The target is hydrogenase maturation factor HypA from Desulfovibrionaceae.

Target sequence: MHEMSIAQSLLTLVEQELQQRPGSRCTVIRVAHGTLANLVPEAFELAVEALTIGGPMQGVRLELRLVPLRIKCRSCGHEFEPEQKRLGPPLYPCPQCDEELGHTLVQGKELYLESLEIETD

Starting nanobody, numbered sequentially along its chain: QVQLQESGGGLVQAGGSLRLSCAASAAISSINIMGWYRQAPGKERAAAAAAFGGDDTAAADSVKGRFTISRDNAKNTVYLQMNSLKPEDTAVYYCAAFVRRGRIDVYWGQGTQVTVSS

Structure prediction before any mutation:
């Protein structure tokens, strides 16, 4: 995972939003990230800190929300959060029907800007 | 404690190249982020390029494609290769190390002057 590159892309989006609001300052950035996005929170926080020194977002608070993995059973349609331990991909035993293979991903690969807090003059 | 010492600055003509070096007192493999920052006259210090580990890098839009950050763990040194230099690149260049120990600690070098003449 390239946390520095992701942080740069995120901050570019935030800076574009701030350009539409002269005199504003972003104080909080909220990011949703899925279990399968493989974002390392501590590395991402460091990257944001390193990239914001001297700029309009220096001191911004970063809030991360984990989106849990959910899959849908291919046989019975039950949605569940798989247990992480004994069996992994491709084997996720459905708790309703014991089907283990071919399930579809409902969520868990997300990585997106969820919200901002902005202060204006 | 991390002590950083920059070198390699100087006077260069526009279109030229320089390679800045930053020697660290601690093994740079243990440092999470190393970066190069610059402060032009009358401006605040701002990021030029930064790296997480060896190959996760970012650069300011004004220097993308021209500046490359790299690390040499054997020499405990981080570099900034600066190509196609412009008068706008004139600044004091600082090396920084970012370390997470519950809080983010930032260590700065003394700075090295880069002057690009037209």
């Amino acid at each position: 995972m390239h946390e520095m590159s992701i942080a740069q892309s995120l901050l570019t989006l935030v800076e574009q939003e701030l350009q539409q609001r002269p005199g504003s300052r972003c104080t909080v950035i909220r990011v949703a990230h899925g279990t399968l996005a493989n974002l390392v929170p501590e590395a991402f926080e460091l990257a944001v800190e390193a990239l914001t020194i001297g700029g309009p977002m220096q001191g911004v608070r970063l809030e991360l929300r984990l989106v849990p993995l959910r899959i849908k059973c291919r046989s019975c349609g039950h949605e569940f959060e798989p247990e992480q331990k004994r069996l992994g991909p491709p084997l996720y035993p459905c708790p309703q029907c014991d089907e283990e293979l071919g399930h579809t991903l409902v969520q868990g690969k997300e990585l997106y800007l969820e919200s901002l807090e902005i202060e204006t003059d | 404690q991390v002590q950083l010492q920059e070198s390699g600055g100087g006077l260069v003509q526009a279109g030229g190249s320089l390679r800045l070096s930053c020697a660290a007192s601690a093994a740079i493999s243990s440092i999470n982020i190393m970066g190069w920052y610059r402060q032009a006259p009358g401006k605040e210090r701002a990021a030029a390029a930064a790296a997480f580990g060896g190959d996760d890098t970012a650069a300011a839009d004004s220097v993308k494609g021209r500046f490359t950050i790299s690390r040499d763990n054997a020499k405990n040194t981080v570099y900034l290769q600066m190509n196609s230099l412009k008068p706008e690149d004139t600044a004091v260049y600082y090396c920084a190390a970012f370390v997470r120990r519950g809080r983010i600690d930032v260590y700065w070098g003394q700075g090295t002057q880069v002057t690009v003449s037209s």

All structures and outcomes here are computed predictions, not laboratory measurements.

The first mutant changes Phe52 to Ile in the binder's CDR2. The starting design cannot be placed reliably on the target, so the contacts of Phe52 are unknown. Modelled in complex with HypA, the variant is seemingly a stronger binder. Ile52 rests against target Glu3 and Met4, suggesting that a smaller aliphatic side chain fits better here than a ring. This mutant becomes the working design.

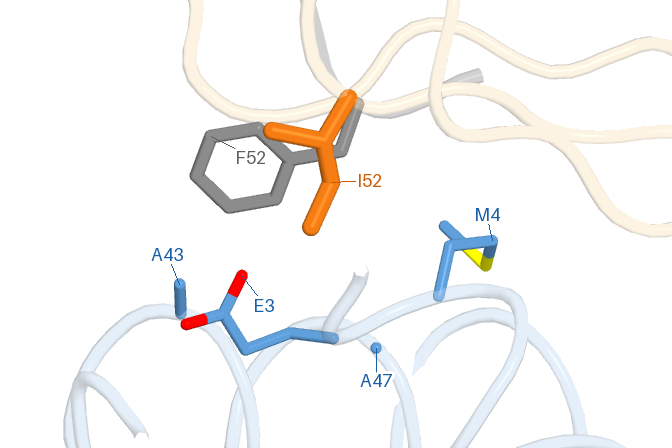
Phe52 to Ile, with the old side chain gray, the new one orange, and target Glu3, Met4, Ala43 and Ala47 blue. Here and below, any dashes link polar atoms that lie close in one sampled model; some don't hold up in repeat predictions, and the text doesn't count them.

The next mutant combines Ala50 to Phe, Thr57 to Leu and Phe98 to Ile. Binder Ala50 touches target Met4, Thr57 makes a backbone hydrogen bond to target Ser5, and Phe98, in CDR3, lies against target Leu46, Ala50 and Ile53. As a result of these mutations, much predicted affinity is lost. No reliable complex emerges, and the loss cannot be assigned to any one change.

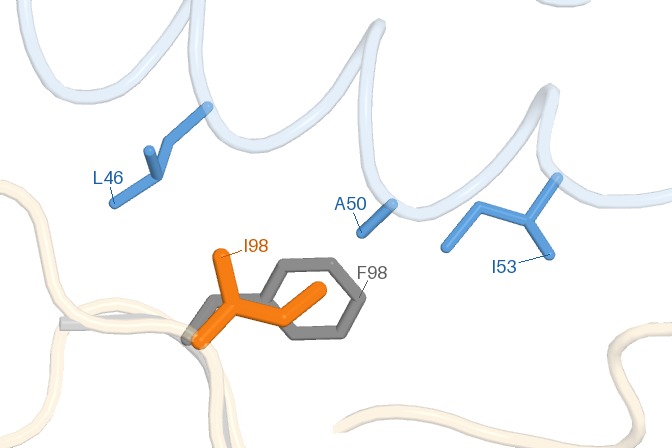
Phe98 to Ile, overlaid on the earlier pose with target Leu46, Ala50 and Ile53.

Ala51 to Tyr enlarges a CDR2 residue that only grazes target Met4. In silico, this should lower affinity sharply. The binder no longer has a dependable placement, perhaps because the ring disturbs the strand carrying its neighbours at positions 50 and 52.

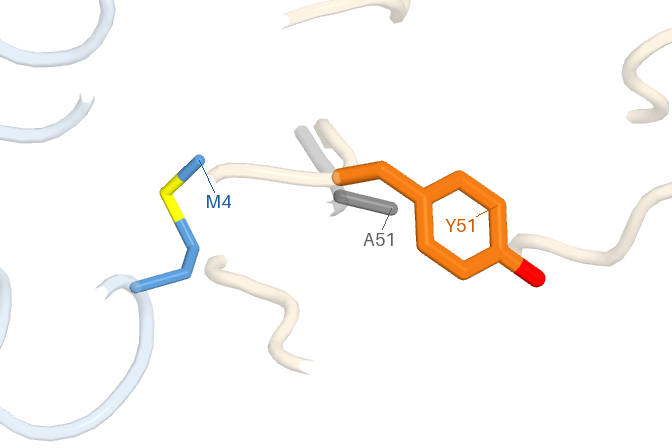
Ala51 to Tyr, overlaid on the earlier pose with target Met4.

Phe98 to Trp enlarges the ring that meets target Leu46, Ala50 and Ile53. Given this mutation, predicted binding drops steeply. The complex becomes uncertain, and the indole may be too bulky for this patch of helix.

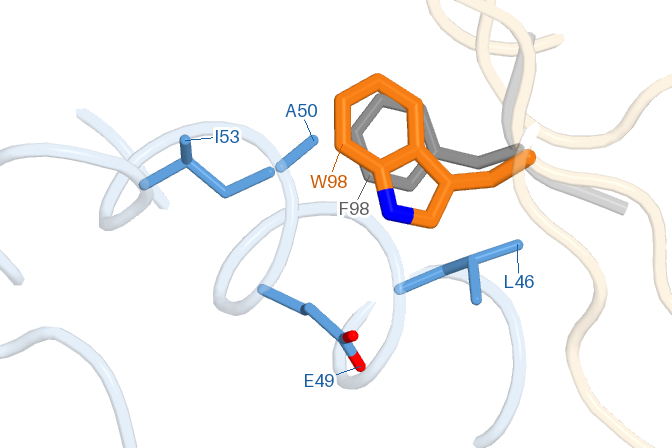
Phe98 to Trp, overlaid on the earlier pose with target Leu46, Glu49, Ala50 and Ile53.

Phe98 to Val offers the same hydrophobic patch a small, branched side chain. The modelled variant is seemingly a far weaker binder. It has no settled position on the target. Hydrophobicity alone appears insufficient, and valine probably lacks the reach and flat face of phenylalanine.

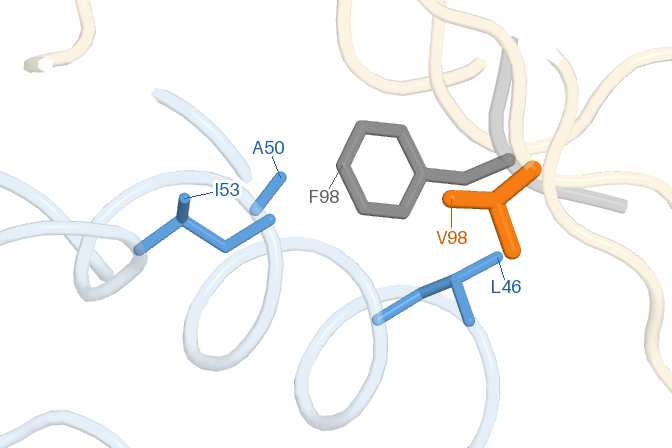
Phe98 to Val, overlaid on the earlier pose with target Leu46, Ala50 and Ile53.

Asp56 to Met alters CDR2 where it meets the target's N-terminus. Asp56 touches target His2 and Met4 and hydrogen-bonds to the backbone of Glu3, Met4 and Ser5 and to the Ser5 side chain, while sitting near the like charge of Glu3. With this mutation, much of the computed affinity is lost. No trustworthy pose remains, plausibly because methionine cannot replace those hydrogen bonds, which seem to outweigh any repulsion.

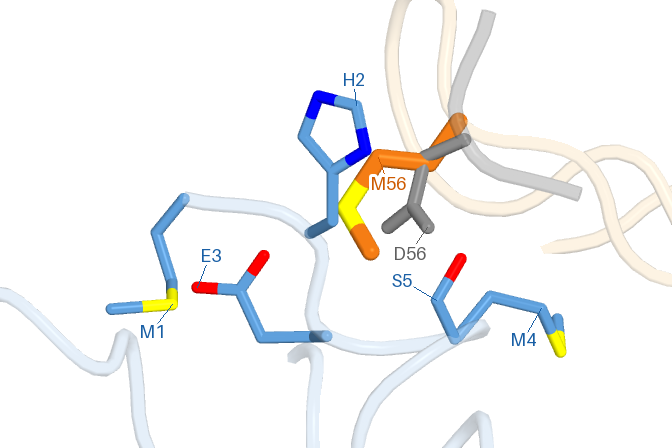
Asp56 to Met, overlaid on the earlier pose with target Met1 through Ser5.

Another mutant carries Asp56 to Thr, Thr57 to Ser and Arg100 to Ser. The first two positions hydrogen-bond to the target's N-terminal stretch, while Arg100, in CDR3, forms a salt bridge with target Glu45. In silico, the combination should lower affinity. Its placement is uncertain. Removing the carboxylate or the salt bridge could be responsible, but the effects are not separated.

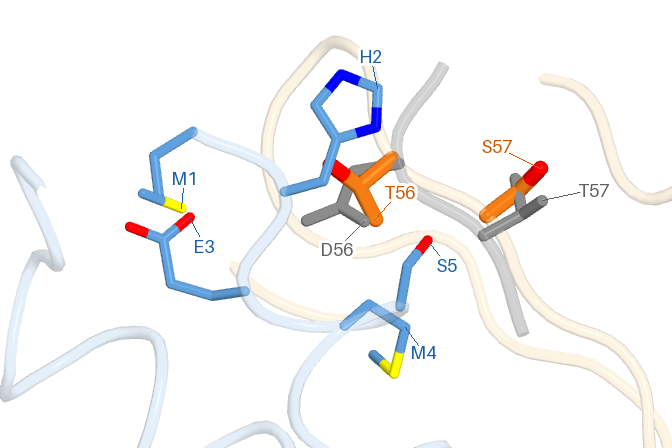
Asp56 to Thr and Thr57 to Ser, overlaid on the earlier pose with target Met1 through Ser5.

Asp56 to Ile and Thr57 to Asn change the same hydrogen-bonding pair, together with Ile104 to Arg at a CDR3 position touching target Leu46 and Glu49. Given these mutations, expected binding drops sharply. No clear complex is predicted. Isoleucine, like methionine, cannot supply the side-chain hydrogen bonds of Asp56, though the other mutations may also contribute.

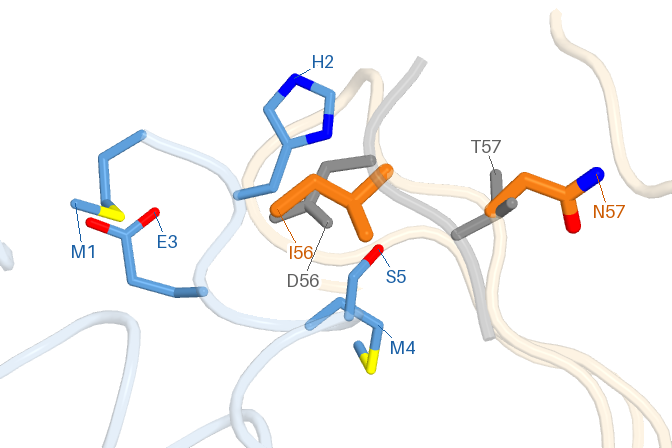
Asp56 to Ile and Thr57 to Asn, overlaid on the earlier pose with target Met1 through Ser5.

Ile33 to Leu in CDR1 comes with Ile52 to Leu and Ala58 to Phe in CDR2. Ile33 contacts target Met4, Leu46, Ala47 and Ala50; Ile52 contacts target Glu3 and Met4; and Ala58 contacts target Met4, Gln8 and Leu51. Modelled with HypA, this variant is seemingly a stronger binder, and all three mutations enter the working design.

Leu33 keeps its predecessor's partners except Ala47, Leu52 trades target Glu3 for Ala43 and Leu46, and Phe58 meets the same residues as the alanine. Fuller hydrophobic packing around target Met4 may explain the gain, though no single mutation can be credited. It comes despite the loss of the hydrogen bonds from Asp56 and Thr57 to target Ser5.

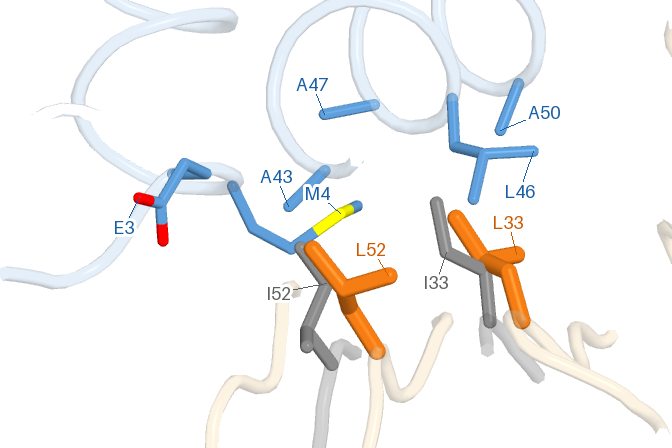
Ile33 to Leu and Ile52 to Leu, with target Glu3, Met4, Ala43, Leu46, Ala47 and Ala50.

Ile104 to Phe replaces a side chain that now lies along target Glu45, Leu46 and Glu49. As a result, some predicted affinity is lost. Phe104 keeps Leu46 and Glu49 but leaves Glu45, whose salt bridge with binder Arg100 disappears. Binder Leu52 loses target Leu46, and Phe98 exchanges target Glu49 for Leu46. The ring seems to unsettle the contacts around it.

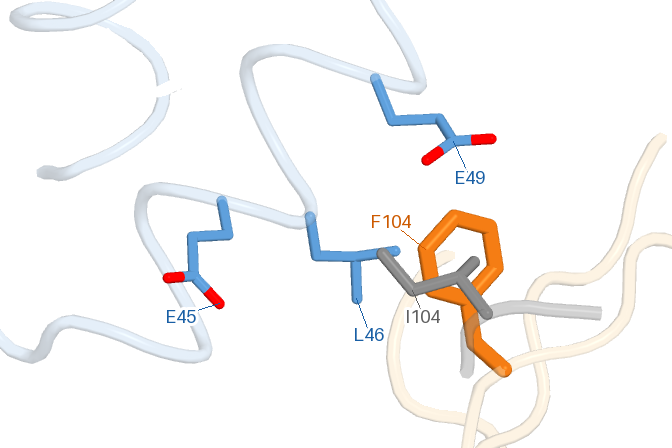
Ile104 to Phe, with target Glu45, Leu46 and Glu49.

Phe98 to Lys puts a positive charge where the ring now touches target Glu49, Ala50 and Ile53. In silico, this should lower affinity greatly. The binder cannot be placed with confidence. Any attraction to Glu49 probably fails to repay losing the ring and bringing a charge against nonpolar residues.

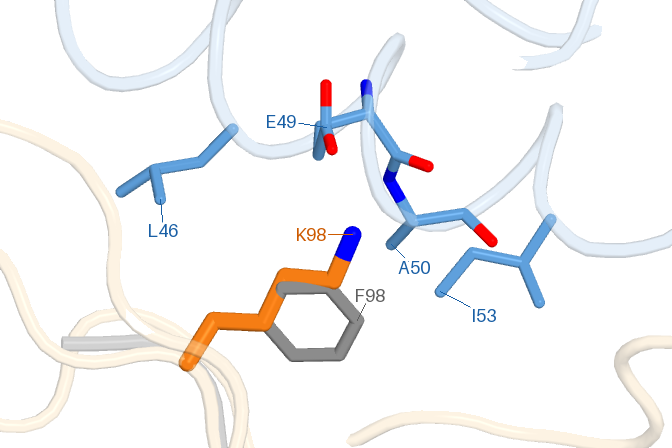
Phe98 to Lys, overlaid on the earlier pose with target Leu46, Glu49, Ala50 and Ile53.

Ala50 to Leu lengthens a binder side chain that at this stage only brushes target Met4. Given this mutation, predicted binding rises. Leu50 reaches target Met4, Ala50 and Leu51, apparently filling a hydrophobic space that alanine leaves open. It is carried forward in the working design.

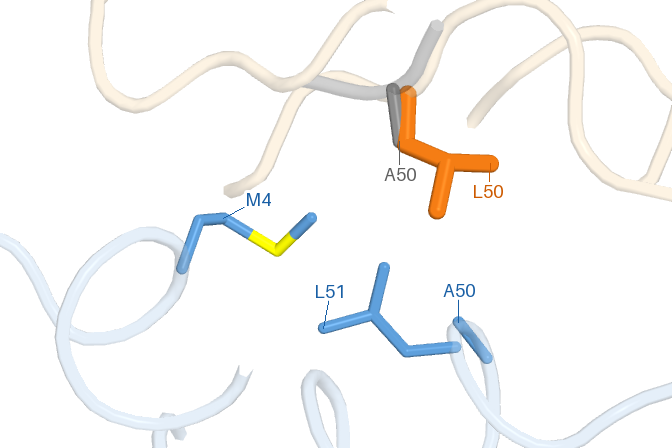
Binder Ala50 to Leu, with target Met4, Ala50 and Leu51.

Leu50 to Phe places a ring at that contact with target Met4, Ala50 and Leu51. The variant, modelled in the complex, is seemingly a weaker binder. Phe50 touches the same residues, so the contacts do not explain the difference; the ring may simply fit less comfortably.

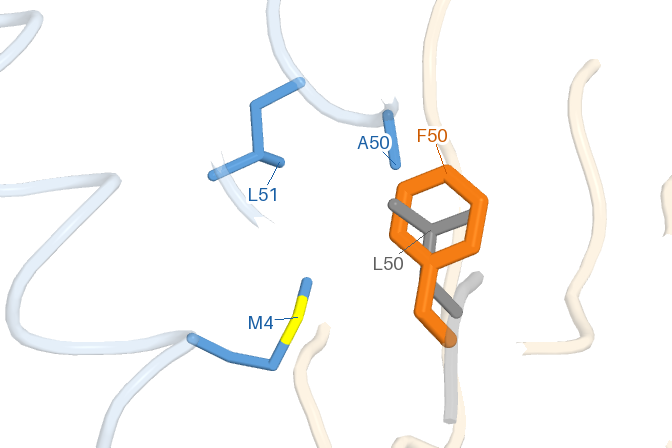
Leu50 to Phe, with target Met4, Ala50 and Leu51.

Leu33 to Ser puts a small polar residue where leucine meets target Leu46 and Ala50. As a result, a large part of the expected affinity is lost. Ser33 retains only Leu46. Nearby, Phe98 moves from target Glu49 to Leu46, Ile104 loses target Glu45, and Arg100 gains a hydrogen bond to the backbone of target Glu42. That bond apparently cannot make up for poorer hydrophobic cover of the helix.

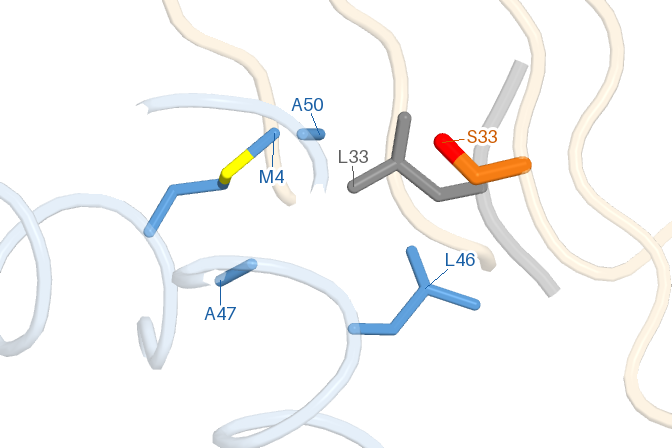
Leu33 to Ser, with target Met4, Leu46, Ala47 and Ala50.

Phe98 to Tyr adds a hydroxyl to the ring lying on target Glu49, Ala50 and Ile53. In silico, this should lower affinity. Tyr98 loses Ile53 and binder Ile104 loses target Glu45, although framework Glu44 picks up target Gly54. The hydroxyl may push the ring out of position, consistent with a site that is selective for both shape and polarity.

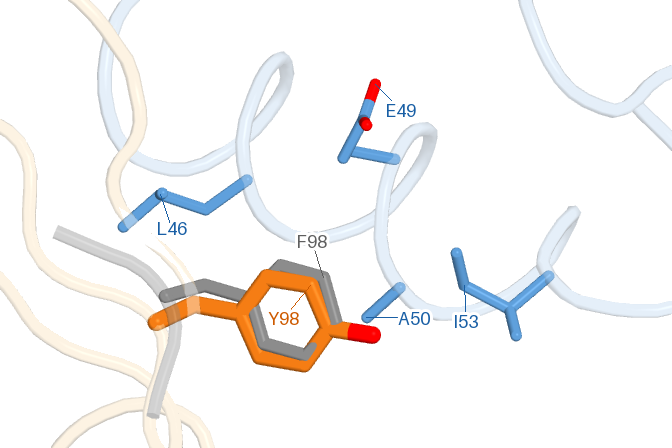
Phe98 to Tyr, with target Leu46, Glu49, Ala50 and Ile53.

Ile31 to Ala trims a CDR1 side chain resting on target Glu42. Given this mutation, computed binding stays about level. Ala31 only skims target Leu46, so the Glu42 contact seems to contribute little. The working design keeps Ile31.

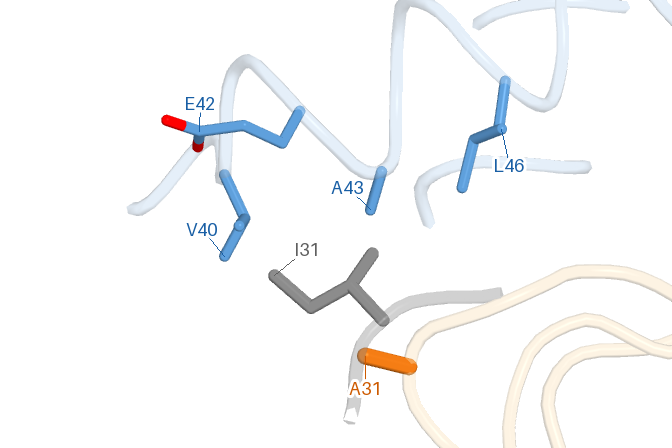
Ile31 to Ala, with target Val40, Glu42, Ala43 and Leu46.

The next mutant combines Leu50 to Met, Asp55 to Glu and Arg100 to Thr. Leu50 sits against target Met4, Ala50 and Leu51, Asp55 in CDR2 just reaches target His2, and Arg100 pairs with target Glu45. Modelled with the target, this variant is seemingly a much weaker binder. The nanobody shifts: Met50 keeps only target Ala50, Glu55 has no consistent partner, and Thr100 lands on target Glu3 and Met4. Asp56 stops packing against target His2 and Met4, and Phe58 leaves target Gln8. Losing the salt bridge and the leucine's fit may permit the shift, but neither is isolated.

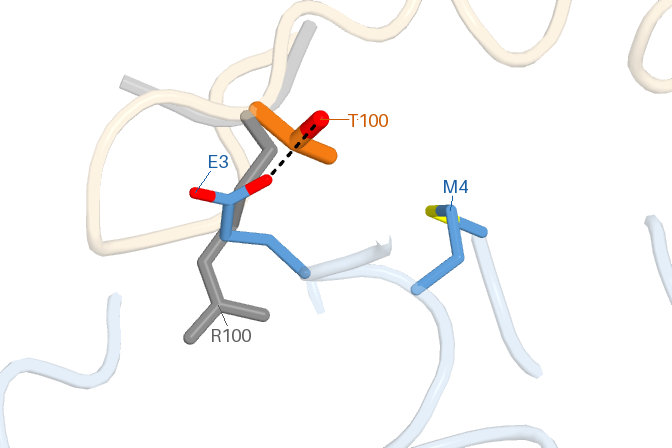
Arg100 to Thr, with the old binder overlaid on the new pose beside target Glu3 and Met4.

Thr57 to Ile changes a CDR2 residue now in only marginal contact with target Met4. As a result, predicted affinity is neither appreciably gained nor lost. Ile57 makes no persistent contact, while binder Glu44 comes to touch target Gly54. Position 57 appears peripheral in this pose, and the working design keeps threonine.

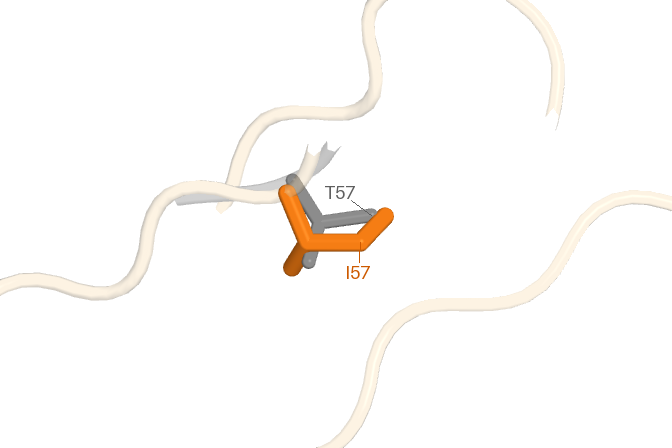
Thr57 to Ile, with no target residue close enough to be drawn.

The best design overall carries Ile33 to Leu, Ala50 to Leu, Phe52 to Leu (by way of Ile) and Ala58 to Phe. It is predicted to bind far better than the starting nanobody, with a confidently modelled interface.

Final sequence: QVQLQESGGGLVQAGGSLRLSCAASAAISSINLMGWYRQAPGKERAAAALALGGDDTFAADSVKGRFTISRDNAKNTVYLQMNSLKPEDTAVYYCAAFVRRGRIDVYWGQGTQVTVSS

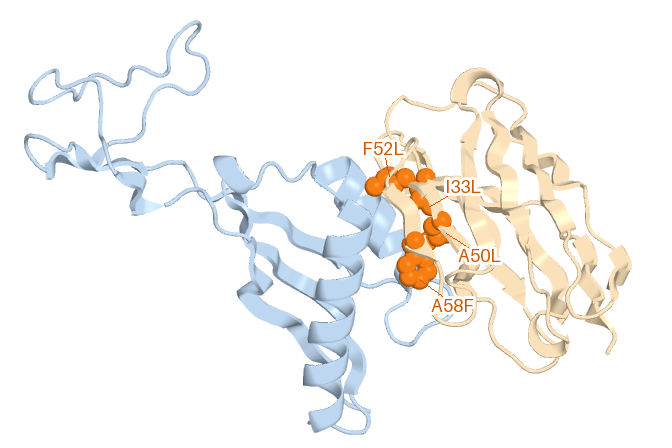
The whole final complex, with the target pale blue, the binder pale orange and side chains that differ from the start as orange spheres.

The predictions favor a binder that covers target Met4 and the hydrophobic helical surface formed by Leu46, Ala50, Leu51 and Ile53. The best combination has leucines at binder positions 33, 50 and 52 and phenylalanine at 58. Position 98 prefers phenylalanine to every alternative tried, and position 104 prefers isoleucine to phenylalanine. Framework Tyr37 and Trp108 also lie against target Ile53, with Tyr37 hydrogen-bonding to the backbone of target Ala50, though neither is tested by mutation.

Around that core, the predictions favor Asp56 for its hydrogen bonds to the backbone of target Glu3 and Met4. The salt bridge from Arg100 to target Glu45 also looks worth keeping, although it is only ever lost alongside other changes. Positions 31 and 57 each tolerate the single substitution tried. The changes to avoid, by these predictions, are a small polar residue at 33, phenylalanine in place of Leu50 or Ile104, a bulky ring at 51, loss of the carboxylate at 56, and a larger, smaller, more polar or charged substitute for Phe98.